Scientist: This site on an XRE family transcriptional regulator mixes oily helical surfaces with positively charged side chains. How does a 64-residue minibinder accommodate both?

The target sequence is: MLNQALKLTRQFHRMSQAALAEKLSISKSYLSELESGKKIPTIDILERYSATFKVPTSSFLIFSENIATGETAFKPAKKALRIMEWIAESADEEN

The starting binder is: SPAYAPFDFVVELTKSLIEGKSQEEREEIVQAVKDAADIVFKGEPDKEQAIKESFKRKLLALLQ

Here is the predicted structure of the unmutated complex.
């Protein structure tokens, strides 16, 4: 799902929600809703993510589609998520 | 290949994360991601190990 990709991208870069919201020029509350899936980002918001992390918008969408296809067809997306989660958790331990 | 695409995303994120960092920091980050891949792929069949090795090669290329 796109919300997981956005959340893990932030965590992978060791940024707080407040810090990223400031960089994206959005409220922390809105960013929290994007990461929980309560709201879906507009193309403009995705372009702000792309500019901030220097990753094409297509890469976010492709990854999100791979997550959404489920475990039966493409288990590699689940493993990629686990790698990102492992790195995100390791960052928390270093602080 | 759809089996490799999710890992290409992680390579792109790693490239973004190491931007502007010292060579020592870049090497540490890349090694941490490679170690995570070894953990996540532990016990998987040879076909999946090939995907992991391709991912690790792309990560190493970021240090070039």
């Amino acid at each position: 799902m796109l919300n997981q990709a956005l959340k893990l991208t932030r965590q992978f870069h060791r940024m707080s929600q407040a810090a990223l919201a400031e960089k994206l020029s959005i409220s922390k509350s809105y960013l929290s809703e994007l990461e929980s899936g309560k709201k879906i980002p507009t193309i403009d918001i995705l372009e702000r993510y792309s500019a901030t992390f220097k990753v094409p918008t297509s890469s976010f969408l492709i990854f999100s589609e791979n997550i959404a296809t489920g475990e039966t067809a493409f288990k590699p997306a689940k493993k990629a998520l686990r790698i990102m989660e492992w790195i995100a958790e390791s960052a928390d331990e270093e602080n | 290949s759809p089996a490799y695409a999710p890992f290409d995303f992680v390579v792109e994120l790693t490239k973004s994360l190491i931007e502007g960092k010292s060579q020592e920091e870049r090497e540490e980050i890349v090694q941490a991601v490679k170690d995570a891949a070894d953990i996540v792929f532990k016990g998987e069949p040879d076909k999946e190990q090939a995907i992991k090795e391709s991912f690790k090669r792309k990560l190493l290329a970021l240090l070039q």

Colleague: Its first helix lies along a largely nonpolar surface that includes target F12, F63 and M84, while acidic side chains meet target K54 and K79. All structures and binding changes here are computed predictions, not laboratory observations.

Scientist: Binder L13 touches target T9, F12, H13 and M84. What does L to Y at position 13 do?

Colleague: The variant ranks worse. Tyrosine hydrogen-bonds to target T9 but leaves target H13, which also loses its hydrogen bond with binder S16. The ring may be too bulky here.

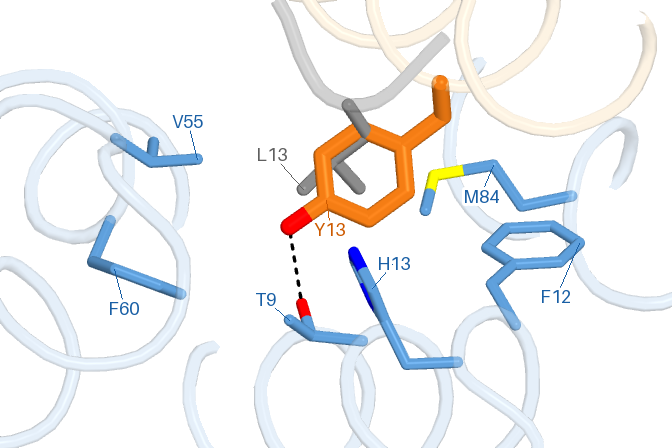
L to Y at position 13, old side chain gray and new orange, with target residues including T9, F12 and H13 in blue. Here and below, any dashes link polar atoms that lie close in one sampled model; the text goes by what most predictions agree on, which may be fewer bonds.

Scientist: And F to D at position 9? That phenylalanine sits against target V55, S59, F60, F63 and M84.

Colleague: Computed binding goes down sharply, and no reliable pose emerges. Burying a charge in this oily pocket is probably costly.

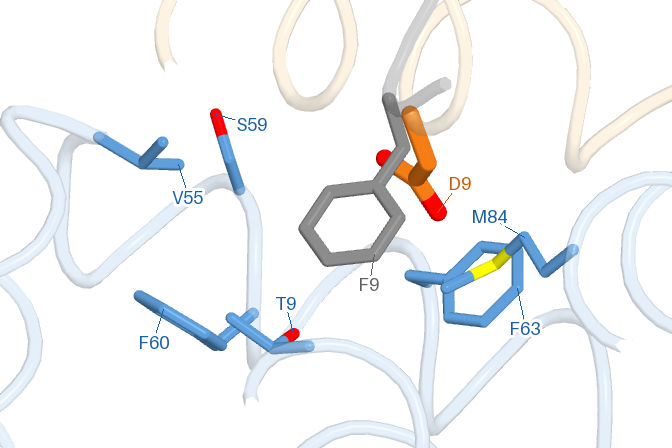
F to D at position 9, overlaid on the earlier pose near target F60, F63 and M84.

Scientist: Consider F to S at position 9, E to D at 19 and F to Q at 41. Outside that pocket, binder E19 pairs with target K54, and binder F41 touches target K79.

Colleague: Predicted binding is greatly reduced, with the binder's placement uncertain. Emptying the pocket could explain it, but the three effects cannot be separated.

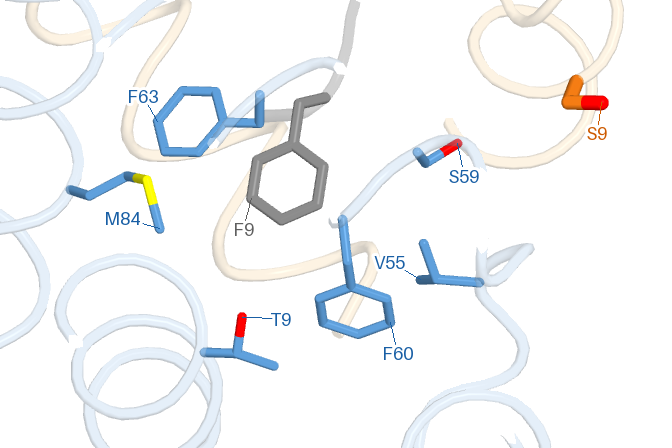
F to S at position 9, overlaid on the earlier pose near target V55, F60 and F63.

Scientist: What about E to L at position 12? The glutamate touches target V55 and hydrogen-bonds to target S59.

Colleague: This is predicted to bind better and becomes the best design so far. Leucine gives up the hydrogen bond but stays against target V55, which presumably prefers an aliphatic neighbour to a charged one.

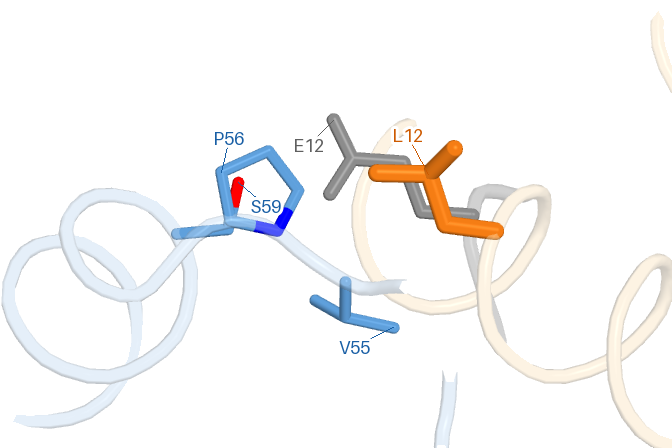
E to L at position 12, beside target V55, P56 and S59.

Scientist: On that background, take P to Y at position 6, L to Y at 17 and V to D at 33. The proline meets target F63, N66 and A77, the leucine target F12 and H13, and the valine target I87.

Colleague: It ranks far worse. The replacements keep most of those partners, but binder F9 and L12 both lose target V55, and F9 loses target M84. The added bulk may unseat the first helix, and aspartate may suit its oily neighbour poorly.

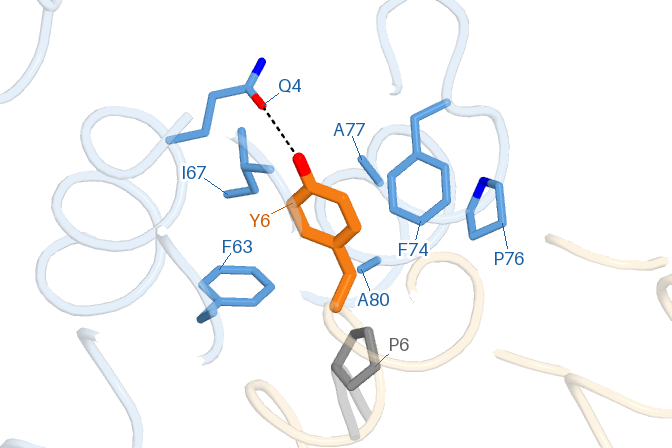
P to Y at position 6, near target F63, I67, P76 and A77.

Scientist: How about P to V at position 6, A to R at 36 and F to L at 41? The originals contact target F63, W86 and K79, respectively.

Colleague: Computed binding falls steeply. The arginine lies near target R82, suggesting repulsion, though binder F7 also loses target K79 and binder I39 loses target W86.

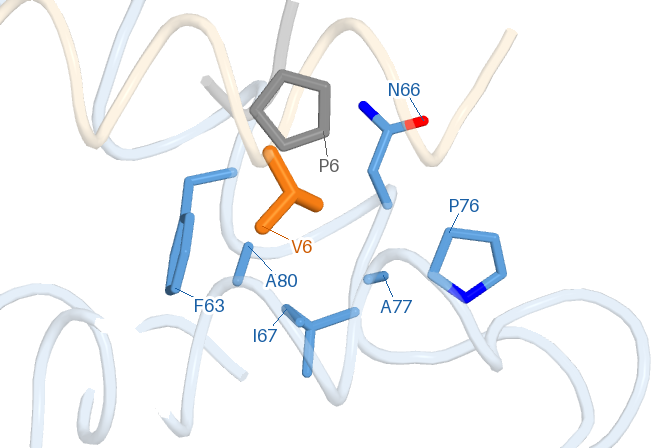
P to V at position 6, near target F63, N66 and A77.

Scientist: Binder V40 rests against target K79, R82 and I83. What follows from V to Y at position 40?

Colleague: The variant is predicted to bind much worse. Tyrosine reaches target W86 and makes a backbone hydrogen bond with target K79, but binder E48 loses its salt bridge to that lysine. The ring may disrupt more than it adds.

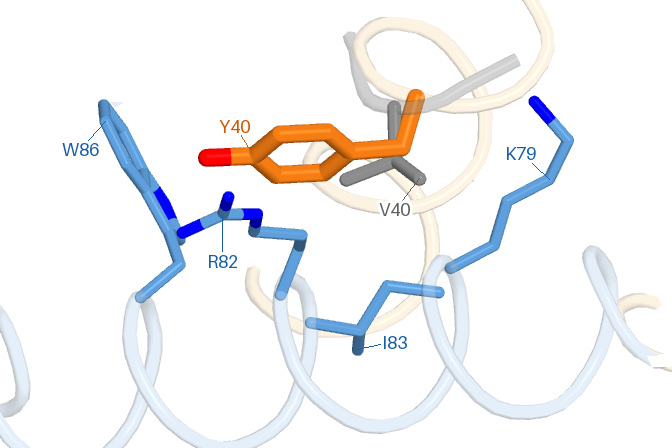
V to Y at position 40, among target K79, R82, I83 and W86.

Scientist: Suppose F to D at position 9 comes with L to A at 17 and A to V at 32. That involves the oily pocket, contacts with target F12 and H13, and a marginal contact with target I87.

Colleague: It ranks far worse, without a dependable pose. The aspartate alone already does comparable damage, so we learn little about the other substitutions.

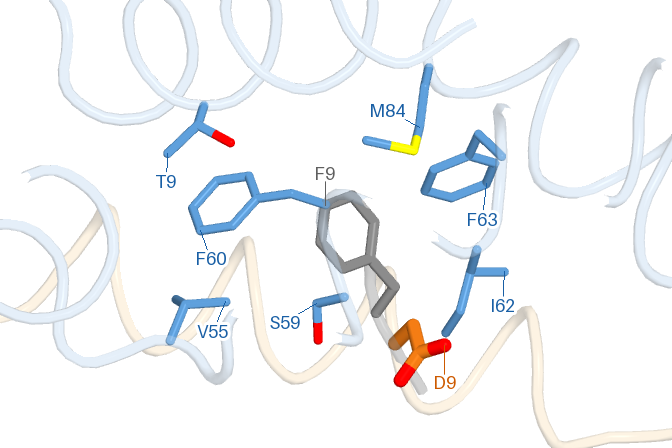
F to D at position 9, with target V55, F60, F63 and M84.

Scientist: Binder F55, on the third helix, touches target I83. What about F to L at position 55?

Colleague: Predicted binding is reduced. Leucine only grazes target I83, so the ring's longer reach seems useful.

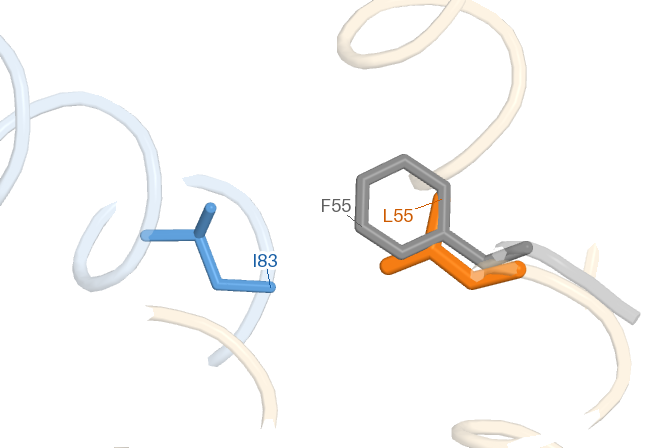
F to L at position 55, beside target I83.

Scientist: Take T to F at position 14, S to H at 16 and E to D at 48. The threonine skims target F12, the serine hydrogen-bonds to target H13 and the F53 backbone, and the glutamate pairs with target K79.

Colleague: Computed binding goes far down. Phenylalanine meets target F12 and I87, and histidine bonds to the target K54 backbone, but the salt bridges from binder positions 19 and 48 disappear. Those losses plausibly outweigh the gains.

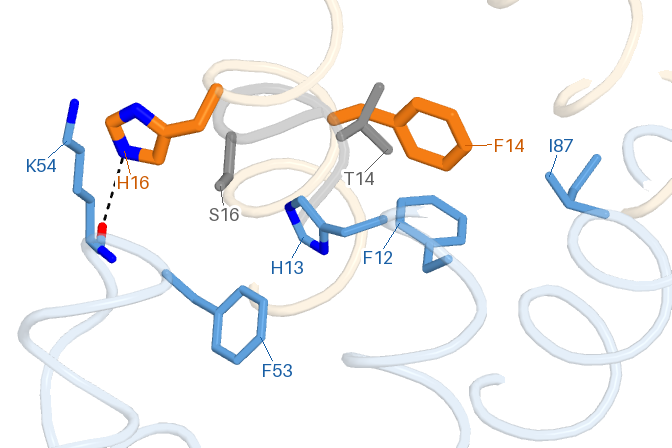
S to H at position 16 and T to F at 14, near target F12, H13, K54 and I87.

Scientist: And A to V at position 5, L to F at 12 and F to K at 41? The alanine brushes target I62, while the others touch target V55 and K79, respectively.

Colleague: That ranks much worse and cannot be placed confidently. The new lysine might repel target K79, or the ring might crowd target V55, but both are conjecture.

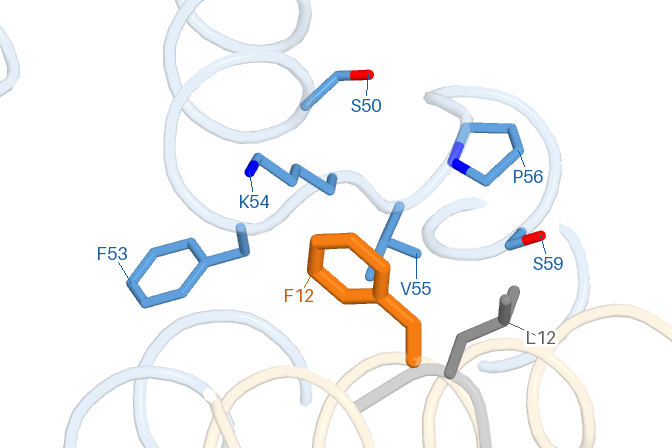
L to F at position 12, overlaid on the earlier pose near target V55, P56 and S59.

Scientist: What of F to L at position 7, L to K at 17 and A to K at 36? The phenylalanine spans target P76, K79, A80 and I83, the leucine meets target F12 and H13, and the alanine target W86.

Colleague: Predicted binding is strongly reduced. Position 7 retains only target A80, and binder K17 approaches target R14, despite bonding to the target F12 backbone. Lost packing and repulsion may both contribute.

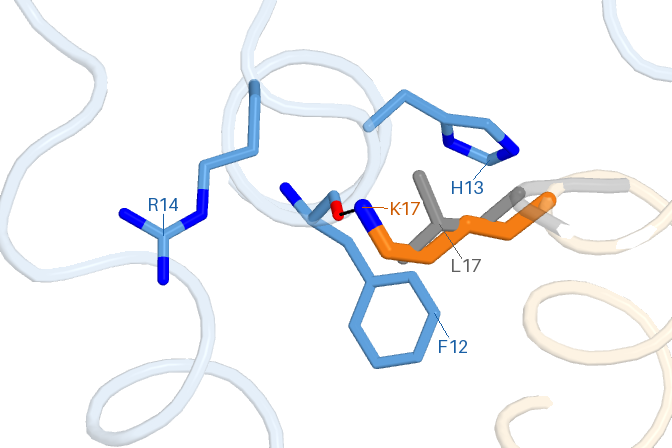
L to K at position 17, near target F12, H13 and R14.

Scientist: Consider V to I at position 10, S to W at 16 and F to W at 55. The valine touches target M84, the serine bonds to target H13 and F53, and the phenylalanine meets target I83.

Colleague: It is predicted to bind far worse. Isoleucine adds target A80 and I83, but position 16 trades its hydrogen bonds for packing and the binder shifts. Together, the larger residues probably overfill the interface.

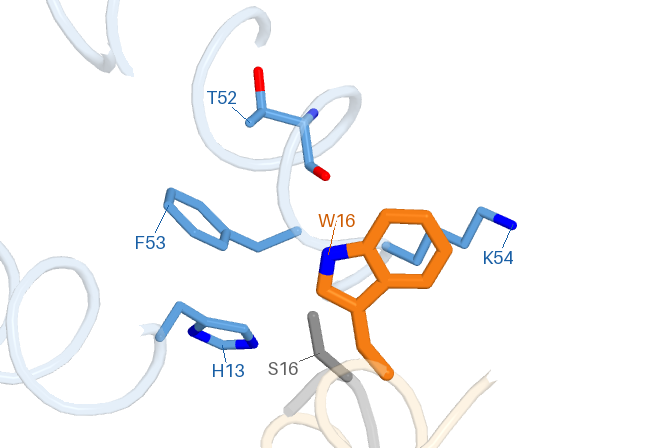
S to W at position 16, near target H13, F53 and K54.

Scientist: What happens with A to F at position 3, S to L at 16 and V to Y at 33? Besides the serine's bonds, these involve a faint contact with target P76 and packing against target I87.

Colleague: Computed binding drops heavily, leaving no trustworthy pose. Leucine's side chain cannot hydrogen-bond, which is one possible cause.

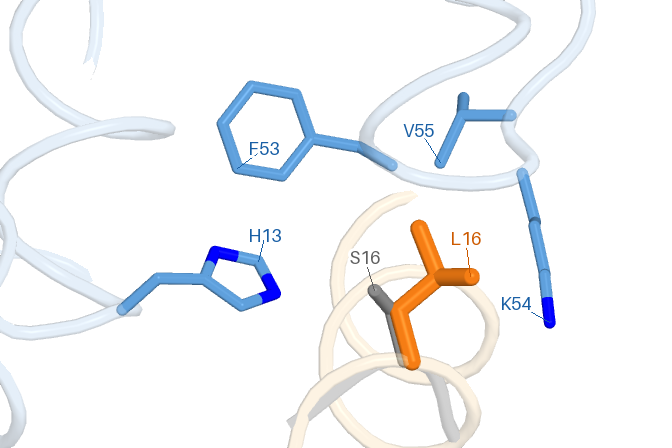
S to L at position 16, overlaid on the earlier pose near target H13, F53 and K54.

Scientist: How about L to V at position 13, E to A at 28 and A to E at 50? Only the leucine has steady partners, target T9, F12, H13 and M84.

Colleague: This ranks better, and all three substitutions carry forward. Valine keeps those partners except target H13, binder S16 now nestles against target F53, and positions 28 and 50 still make no lasting contact. The contacts don't clearly explain the gain.

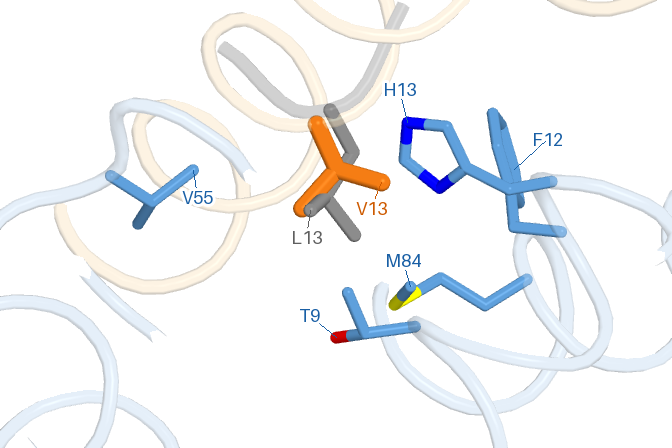
L to V at position 13, among target T9, F12, H13 and M84.

Scientist: Then take V to L at position 13, I to L at 39 and E to S at 53. The valine touches target T9, F12 and M84, the isoleucine target W86, and the glutamate nothing consistently.

Colleague: Predicted binding is improved, making this the best design so far. The restored leucine adds target V55 and H13, with a backbone hydrogen bond to the latter. Binder L39 stays on target W86, and binder A5 and P6 gain target I62. The first helix may sit more snugly, but no single substitution can take the credit.

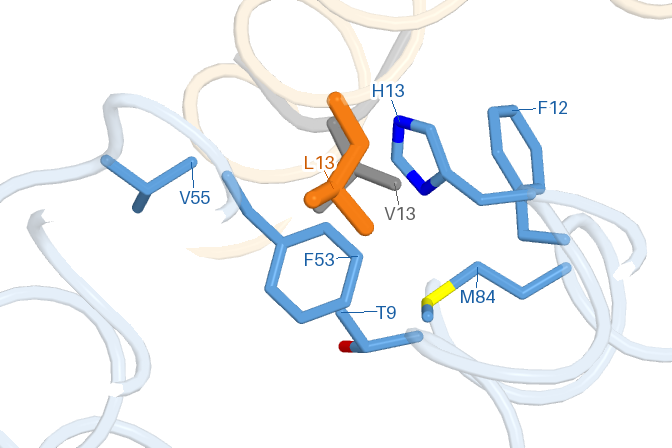
V to L at position 13, among target F12, H13, V55 and M84.

Scientist: Binder E48 forms a salt bridge with target K79. What does E to L at position 48 do?

Colleague: The variant ranks far worse. Leucine finds target F74, but the bridge is gone and binder A5 and P6 lose target I62. The charge pair appears to help position the binder.

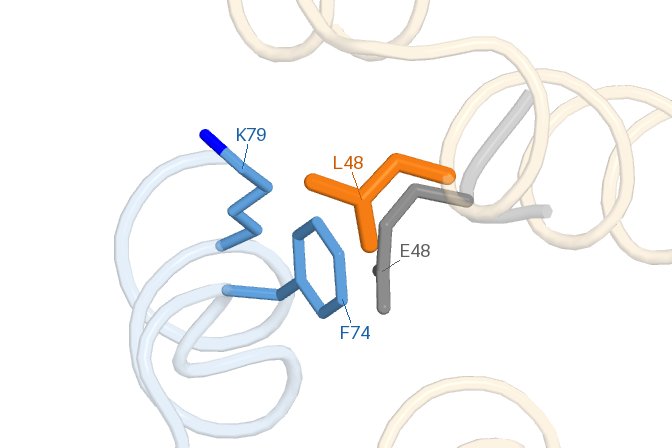
E to L at position 48, near target F74 and K79.

Scientist: And A to V at position 3, F to I at 9 and E to D at 48? The originals graze target P76, fill the oily pocket and pair with target K79, respectively.

Colleague: Computed binding goes down. Valine stays peripheral, isoleucine gains target I62 but misses target V55, F60 and M84, and aspartate hardly reaches target K79. Both shortened side chains may lack the necessary reach.

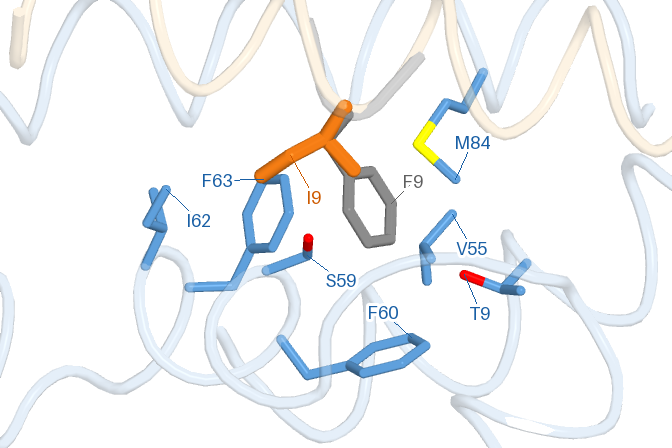
F to I at position 9, near target S59, I62 and F63.

Scientist: Which design comes out best overall?

Colleague: The one carrying E to L at position 12, E to A at 28, I to L at 39, A to E at 50 and E to S at 53. It ranks far better than the start, with a confidently predicted interface.

Its sequence is: SPAYAPFDFVVLLTKSLIEGKSQEEREAIVQAVKDAADLVFKGEPDKEQEIKSSFKRKLLALLQ

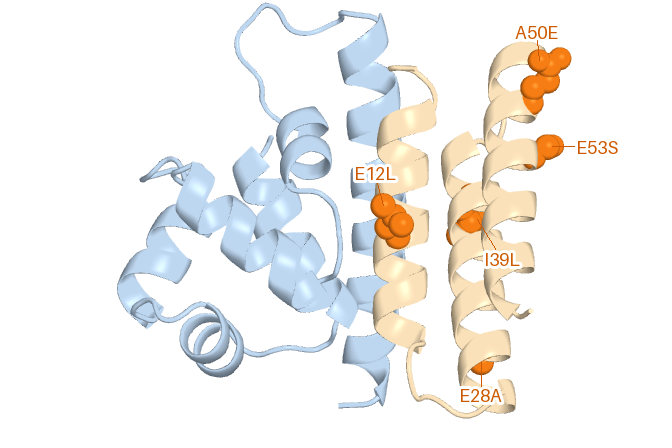
The final complex, target pale blue and binder pale orange, with side chains that differ from the start as orange spheres.

Scientist: So what does this target want from a binder?

Colleague: The predictions favor a closely fitted nonpolar face on the first helix. That means binder F9 in the pocket lined by target F60, F63 and M84, binder F7 across target P76 and I83, and aliphatic residues at binder positions 12 and 13. They also favor compact binder V40 and aromatic binder F55 against target I83, and glutamate at position 48 to reach target K79. Binder P6, L17, the hydrogen-bonding S16 and the lysine-pairing E19 look worth keeping, though they change only in combinations.

The predictions disfavor a charge at position 9, tyrosine at 13 or 40, and losing the salt bridge at 48. Less certainly, they disfavor positive residues near target R14, K79 or R82. Extra contacts from larger side chains tend not to help predicted binding when they displace existing hydrogen bonds or charge pairs.